The target is UPF0235 protein Hhal_0948 from Halorhodospira.

Target sequence: MPWITPDPEQDAWLVHVRVTPRAKRESLDVEGERLRVRLNTPPVDGKANTALRKLLARQFGVAKSAVSLLRGERSRDKTVRITAPKQWPAGLPHPGEPPAP

Starting nanobody, numbered sequentially along the chain: DVQLVESGGGLVQPGGSLRLSCAASGRTSSLGAMGWFRQAPGKEREFIGAINIFSGSAYYAVSEKGRFTISRDNSKNTLYLQMNSLRPEDTAVYYCAAKSSLTITRRAERYDYWGQGTLVTVSS

The predicted pose of the binder on its target:
């Protein structure tokens, strides 16, 4: 299952995320079937979810309201819907692009 | 801004093939996705499929059974719709559409730019 798939009914991407809290730097890295998201926040559910939505909104160039947490509110493994982004995060592979060597 | 112009429509016999073109001009670097819709007389507009400009990946309506292929040339200014095994029920005006966001959708109201359409008639 790829880390990102289209949701054409919602004009959106579905992103399969694995969150790492308490990271020294925020980062996004594709790791197999998930996007690893490193957050500089404590592992408190509300704060980590808020930081996740804020980071993804910034990286995809959308308002936070366009970033919806669909599954995994209390889990490190989450499914996030990102509606109609106008930019792609720097350094991430495009859907269908081969992974970097 | 962006202008879209379809071409390649016409009269074709059942079982035949036809390739539609959509030439994009203007601020085409702002486009994230393009797609094809059609509207038969007396029917609602129908999504055929769309392509992500970014990745080149195409998405097709579930009702499409592999007879139609969407592609884009390497210049990235022209979108194609290859239609094979055409049937009388494929008779419609075919529209090219484009949007600035990077997502693919069947929702016509999400597309910002539209061509004027090209008529395809499938008849003996």
């Amino acid at each position: 299952m790829p880390w990102i798939t289209p949701d054409p009914e919602q004009d959106a991407w579905l992103v399969h995320v694995r969150v790492t809290p308490r990271a020294k730097r925020e980062s996004l890295d594709v790791e197999g079937e998930r996007l690893r998201v490193r957050l500089n926040t404590p592992p408190v559910d509300g704060k980590a979810n808020t930081a996740l939505r804020k980071l993804l909104a910034r990286q995809f160039g959308v308002a936070k309201s366009a970033v919806s947490l669909l599954r995994g509110e209390r889990s490190r493994d989450k499914t996030v819907r990102i509606t109609a982004p106008k930019q792609w995060p720097a350094g991430l592979p495009h859907p269908g692009e081969p992974p970097a060597p | 801004d962006v202008q879209l112009v379809e071409s390649g429509g016409g009269l074709v016999q059942p079982g035949g093939s036809l390739r539609l073109s959509c030439a994009a001009s203007g601020r085409t670097s702002s486009l994230g996705a393009m797609g094809w819709f059609r509207q038969a007389p007396g029917k609602e507009r129908e999504f055929i499929g769309a392509i992500n400009i970014f990745s080149g990946s195409a998405y097709y309506a579930v009702s499409e059974k592999g007879r139609f292929t969407i592609s884009r040339d390497n210049s990235k200014n022209t979108l194609y719709l290859q239609m094979n095994s055409l049937r009388p029920e494929d008779t419609a005006v075919y529209y090219c559409a484009a949007k600035s966001s990077l997502t693919i959708t069947r929702r016509a109201e999400r597309y910002d730019y539209w061509g004027q359409g090209t008529l395809v008639t499938v008849s003996s």

All structures and binding outcomes described here are computed predictions, and none has been measured.

## Design 1: Arg110Tyr

Arg110, in the binder's CDR3 loop, lies against target Asp11 and forms a salt bridge with it. The binder with Arg110Tyr is predicted to bind far less avidly than the starting nanobody, which remains the parent sequence, the best design so far and the basis for the next swap.

The variant cannot be placed reliably on the target. Tyrosine has no positive charge to pair with aspartate, so the missing salt bridge is a likely cause.

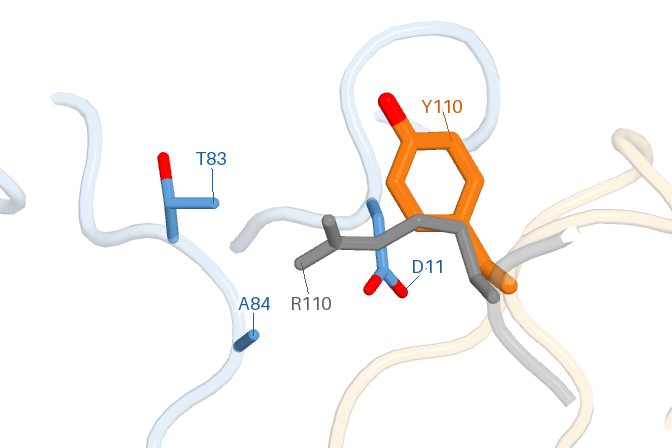
Arg110Tyr near target Asp11, Thr83 and Ala84, with the old side chain in gray, the new one in orange and target residues in blue. Throughout, dashed lines are the polar contacts of just the one model drawn; the text follows the consensus of the predictions, so the two can differ.

## Design 2: Phe54Asn

In the binder's CDR2 loop, Phe54 rests against target Trp88 and His94. The prediction for Phe54Asn is a probable gain in affinity, and the swap enters the parent sequence.

Asn54 keeps only the His94 contact, while binder Ser57 gains a hydrogen bond to the backbone of target Pro95. The smaller, polar side chain may let the loop settle where this bond can form.

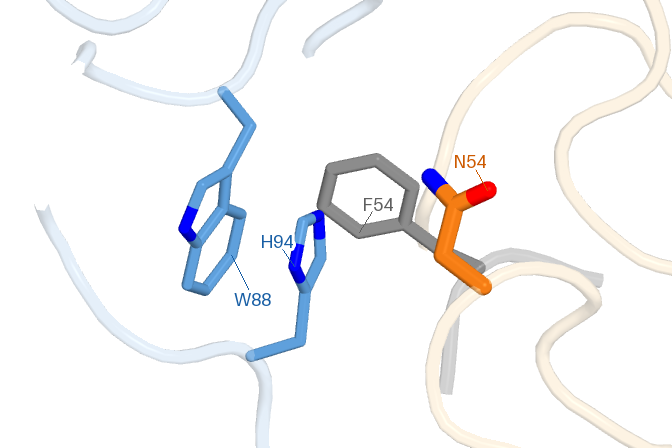
Phe54Asn beside target Trp88 and His94.

## Design 3: Leu102Val

Leu102 in CDR3 lies along target Pro85, Lys86, Gln87 and Trp88, and its backbone hydrogen-bonds to that of Pro85. As a variant of the parent sequence, Leu102Val is modelled as a far weaker binder and is set aside.

No dependable binding arrangement emerges. Valine is also hydrophobic, but it is shorter and branches next to the backbone, so it may fail to reach this surface or may disturb the backbone pairing.

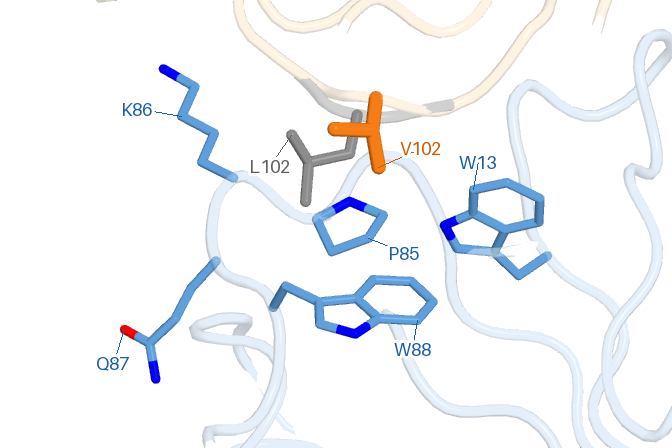
Leu102Val laid onto the earlier design's pose, with target Trp13 and Pro85 through Trp88.

## Design 4: Thr103Ser

Thr103 in CDR3 hydrogen-bonds to both the side chain and the backbone of target Asp11, and touches Asp11, Ala12, Trp13, Ala84 and Pro85. The computed effect of Thr103Ser on binding is favorable, and the swap is carried forward.

Serine preserves the hydrogen bonds while nestling against only Asp11 and Ala12, and the backbone of binder Leu102 gains a hydrogen bond to target Trp13. Removing threonine's methyl group probably relieves crowding, so fewer contacts can accompany a better fit.

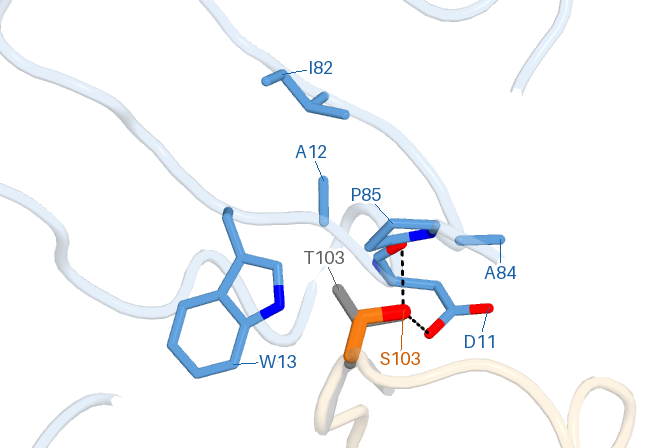
Thr103Ser among target Asp11, Ala12, Trp13, Ala84 and Pro85.

## Design 5: Asn52Tyr and Ser100Glu

Asn52 in CDR2 only grazes target Trp13 and His94, and Ser100 in CDR3 makes no lasting contact. The binder with Asn52Tyr and Ser100Glu is expected to bind more avidly than the parent sequence, and both swaps are kept.

Tyr52 lies against target Trp13, His94 and Pro95 and hydrogen-bonds to His94, whereas Glu100 stays uninvolved. An aromatic side chain suits this cluster of rings and is the more obvious explanation, but neither swap is tested alone, so the credit belongs to the pair.

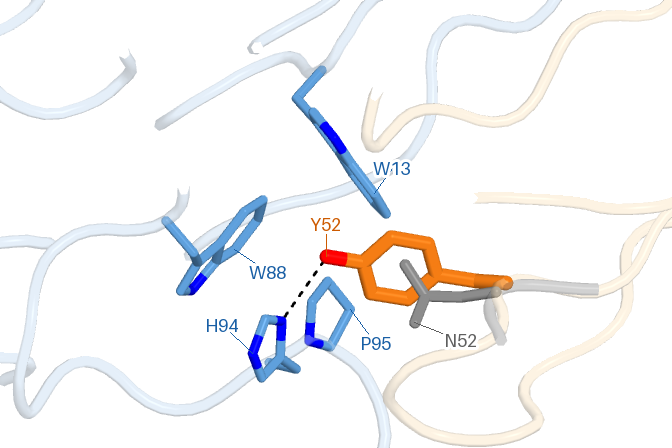
Asn52Tyr with target Trp13, Trp88, His94 and Pro95.

## Design 6: Thr105Ala

Thr105 in CDR3 hydrogen-bonds to the backbone of target Pro8 and touches Asp11. Thr105Ala probably makes no real difference to predicted affinity, so the parent sequence keeps threonine.

Alanine loses the hydrogen bond but still touches Asp11, and binder Ser103 regains a contact with target Ala12 that lapsed in design 5. The bond may contribute little, or the adjusted packing may offset its loss.

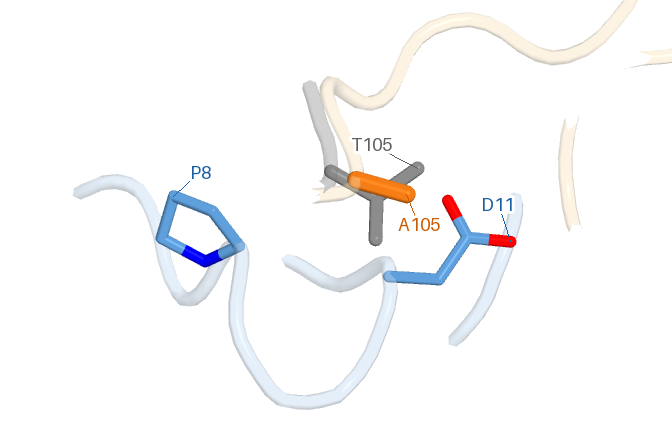
Thr105Ala beside target Pro8 and Asp11.

## Design 7: Tyr52Phe and Tyr59Met

In CDR2, Tyr52 contacts target Trp13, His94 and Pro95, while Tyr59 rests on target Pro8. The variant carrying Tyr52Phe and Tyr59Met is predicted to be a weaker binder than the parent sequence, and neither swap is kept.

Phe52, lacking the hydroxyl, loses the His94 hydrogen bond and the Pro95 contact. Met59 touches both Pro6 and Pro8 of the target, but a flexible chain may cover proline less well than a ring does. Either swap could be responsible.

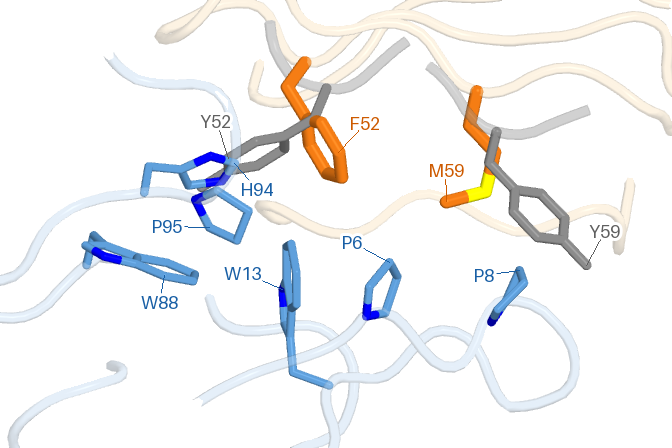
Tyr52Phe and Tyr59Met with target Pro6, Pro8, Trp13, His94 and Pro95.

## Design 8: Ser101Ile

Ser101 in CDR3 sits against target Ala84. The modelled effect of Ser101Ile on binding is unfavorable, and serine stays.

Isoleucine reaches target Pro85 and Lys86 as well as Ala84, so the contacts alone do not explain the loss. Its branched bulk might strain the loop beside binder Leu102.

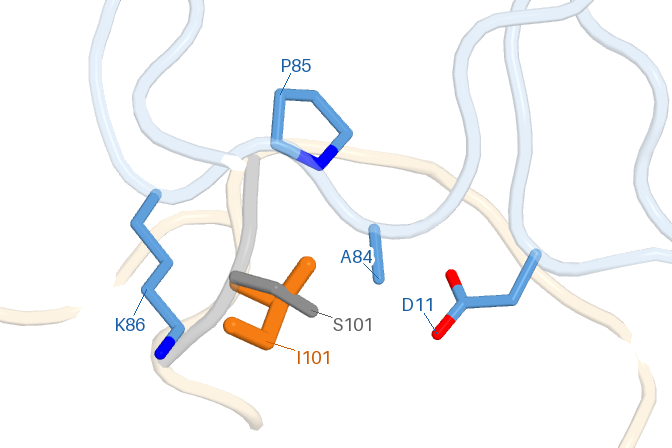
Ser101Ile near target Asp11, Ala84, Pro85 and Lys86.

## Design 9: Tyr52Thr and Arg107His

Binder Tyr52 engages target Trp13, His94 and Pro95, whereas Arg107 in CDR3 merely brushes Pro8, Glu9 and Gln10. The binder with Tyr52Thr and Arg107His is expected to bind about as avidly as the parent sequence, which is retained.

Thr52 scarcely reaches Trp13, and binder Leu102 loses its packing against target Pro85, Lys86 and Trp88. Meanwhile His107 hydrogen-bonds to the side chain and backbone of target Glu9, and binder Tyr59 and Ser103 pick up target Pro6 and Ala12, respectively. Gains on one side of the interface may balance losses on the other.

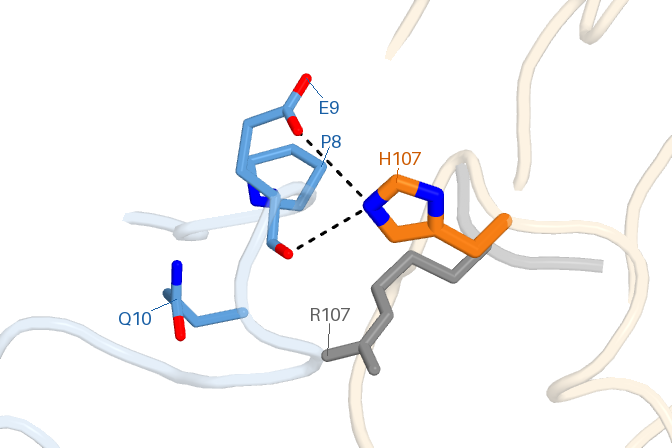
Arg107His beside target Pro8, Glu9 and Gln10.

## Design 10: Ser103His

Binder Ser103 hydrogen-bonds to target Asp11 and, in the current parent sequence, fits against Asp11 and Trp13. The prediction for Ser103His is a probable large loss in affinity, and the swap is dropped.

The variant has no trustworthy placement on the target. A rigid ring is presumably too large for a site that favors serine even over threonine.

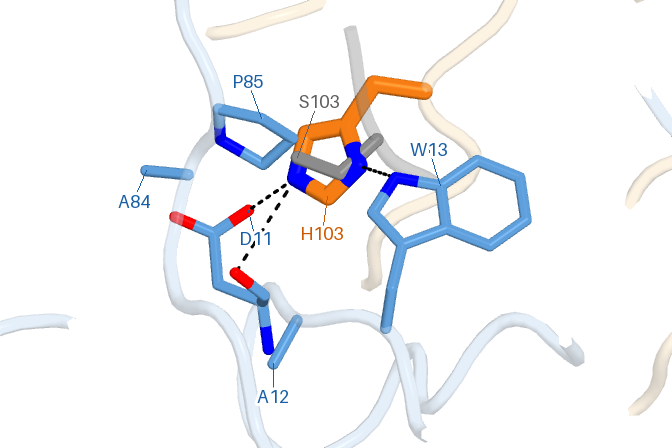
Ser103His among target Asp11, Ala12, Trp13, Ala84 and Pro85.

## Design 11: Ser103Leu and Arg107His

In CDR3, Ser103 bonds to target Asp11, and Arg107 skims Pro8 through Gln10. With Ser103Leu and Arg107His, the variant is computed to be a far weaker binder than the parent sequence, and both swaps are discarded.

Leu103 touches target Pro6, Asp11, Ala12, Trp13 and Pro85 without serine's hydrogen bonds, and His107 now meets Asp11. The binder shifts, making new contacts elsewhere but losing those of its Asn54 with His94 and Tyr59 with Pro8, along with its Lys99 salt bridge to Asp11. Leucine is the likelier cause, since His107 appears in design 9 without a net penalty, although the swaps are not separated here.

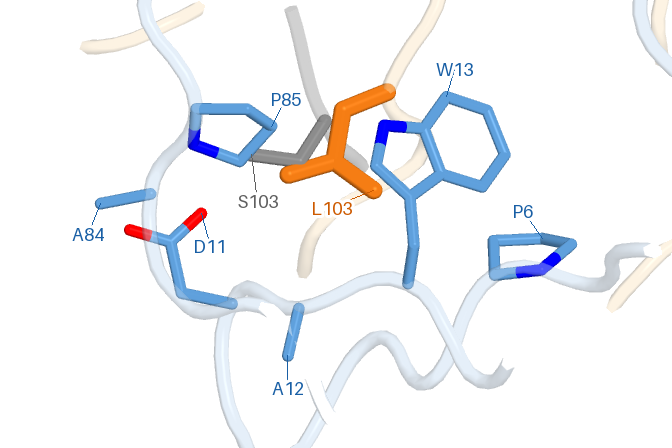
Ser103Leu with target Pro6, Asp11, Ala12, Trp13 and Pro85.

## Design 12: Ser55Val

Ser55 in CDR2 hydrogen-bonds to the backbone of target Pro95. Ser55Val has no appreciable effect on predicted binding and is not adopted.

Valine gives up the bond and leans on target His94 and Pro95, while binder Tyr52 gains contact with target Trp88. Nonpolar packing appears to replace a polar interaction of similar worth.

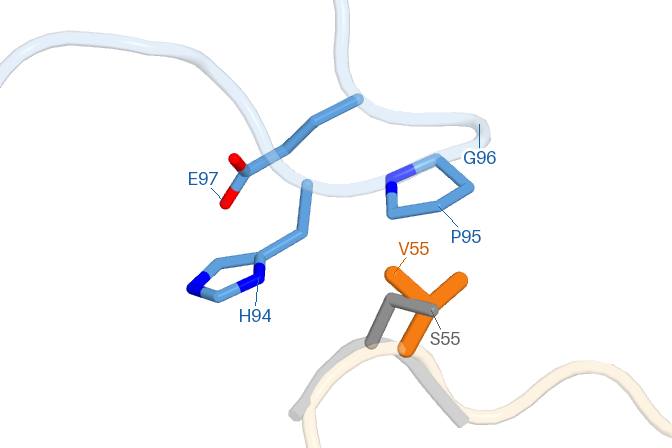
Ser55Val beside target His94, Pro95, Gly96 and Glu97.

## Design 13: Arg106Tyr

Arg106 in CDR3 forms a salt bridge with target Glu9, and its backbone hydrogen-bonds to that of Pro8. The binder with Arg106Tyr is predicted to bind about as avidly as the parent sequence, so arginine stays.

Tyrosine retains the backbone bond and covers Pro8 and Glu9, and binder Tyr59 gains contact with target Pro6. This salt bridge seems replaceable, in contrast to the one removed by the same kind of swap at binder position 110.

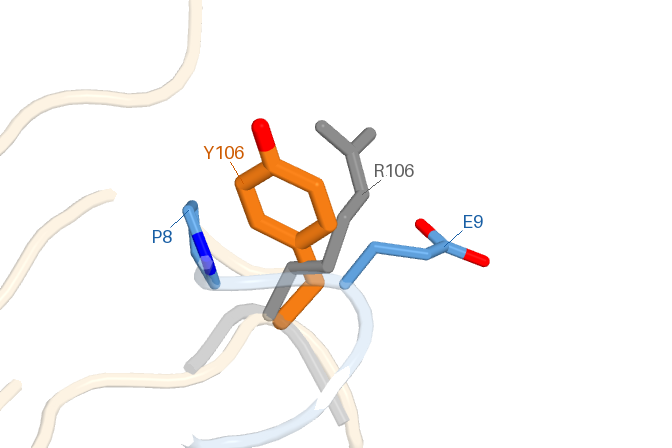
Arg106Tyr beside target Pro8 and Glu9.

## Design 14: Tyr59Thr

Tyr59 in CDR2 rests against target Pro8. For Tyr59Thr, the computed outcome is a probable loss in affinity, and tyrosine is retained.

Threonine makes no consistent contact with the target. It is probably too short to replace the broad face that tyrosine offers to proline.

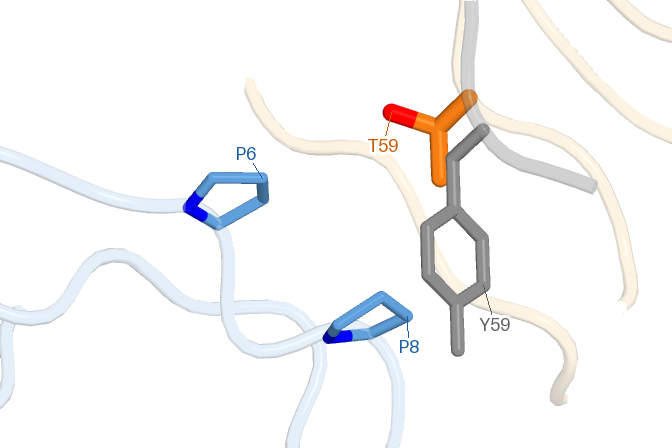
Tyr59Thr near target Pro6 and Pro8.

## Design 15: Ser103Lys

Binder Ser103 is tucked against target Asp11 and Trp13, hydrogen-bonding to the former. As a variant of the parent sequence, Ser103Lys is modelled as a far weaker binder and is not kept.

No convincing complex is obtained. Although lysine's charge complements Asp11, its long side chain probably cannot fit, in keeping with the other large residues tried here.

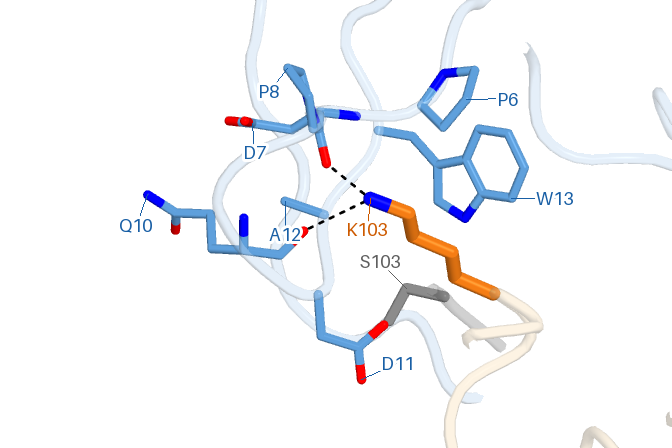
Ser103Lys with target Pro6 through Pro8 and Gln10 through Trp13.

## Design 16: Lys99Arg

Lys99 in CDR3 forms a salt bridge with target Asp11. The predicted effect of Lys99Arg on binding is strongly unfavorable, and lysine stays.

Arginine keeps the salt bridge, binder Ser101 gains a hydrogen bond to target Lys86, and binder Ser103 touches Ala12. However, binder Thr105 loses its bond to target Pro8, and binder Arg110 loses its packing against Asp11. These modest changes do not readily explain so large a loss, although the bulkier charged group may crowd the residues around Asp11.

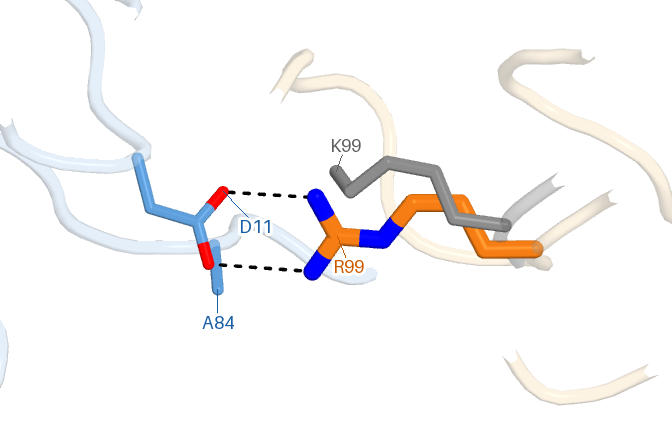
Lys99Arg near target Asp11 and Ala84.

## What the target asks of a binder

The best of the series is design 5, which carries Asn52Tyr, Phe54Asn, Ser100Glu and Thr103Ser. It is predicted to bind far better than the starting nanobody, and its interface is modelled with confidence.

Final sequence: DVQLVESGGGLVQPGGSLRLSCAASGRTSSLGAMGWFRQAPGKEREFIGAIYINSGSAYYAVSEKGRFTISRDNSKNTLYLQMNSLRPEDTAVYYCAAKESLSITRRAERYDYWGQGTLVTVSS

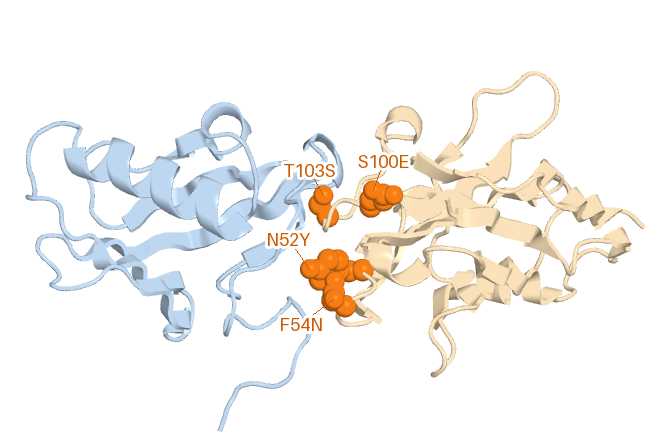
The whole final complex, with the target in pale blue, the binder in pale orange and side chains that differ from the start as orange spheres.

The predictions favor a CDR3 fitted closely around target Asp11, with lysine at binder position 99, arginine at 110 and a small hydrogen-bonding serine at 103. Beside these, they favor serine at 101 and a leucine at 102 that spans target Pro85 through Trp88. In CDR2, they favor asparagine over phenylalanine at 54 and a tyrosine at 59 to cover target Pro8. Tyrosine at 52 suits target Trp13, His94 and Pro95, although the evidence comes only from paired swaps.

Binder positions 55, 105 and 106 tolerate the alternatives tried. The changes to avoid, by these predictions, are added bulk at 101 or 103, shorter side chains at 59 or 102, loss of the charge at 110, and even the seemingly conservative exchange of lysine for arginine at 99.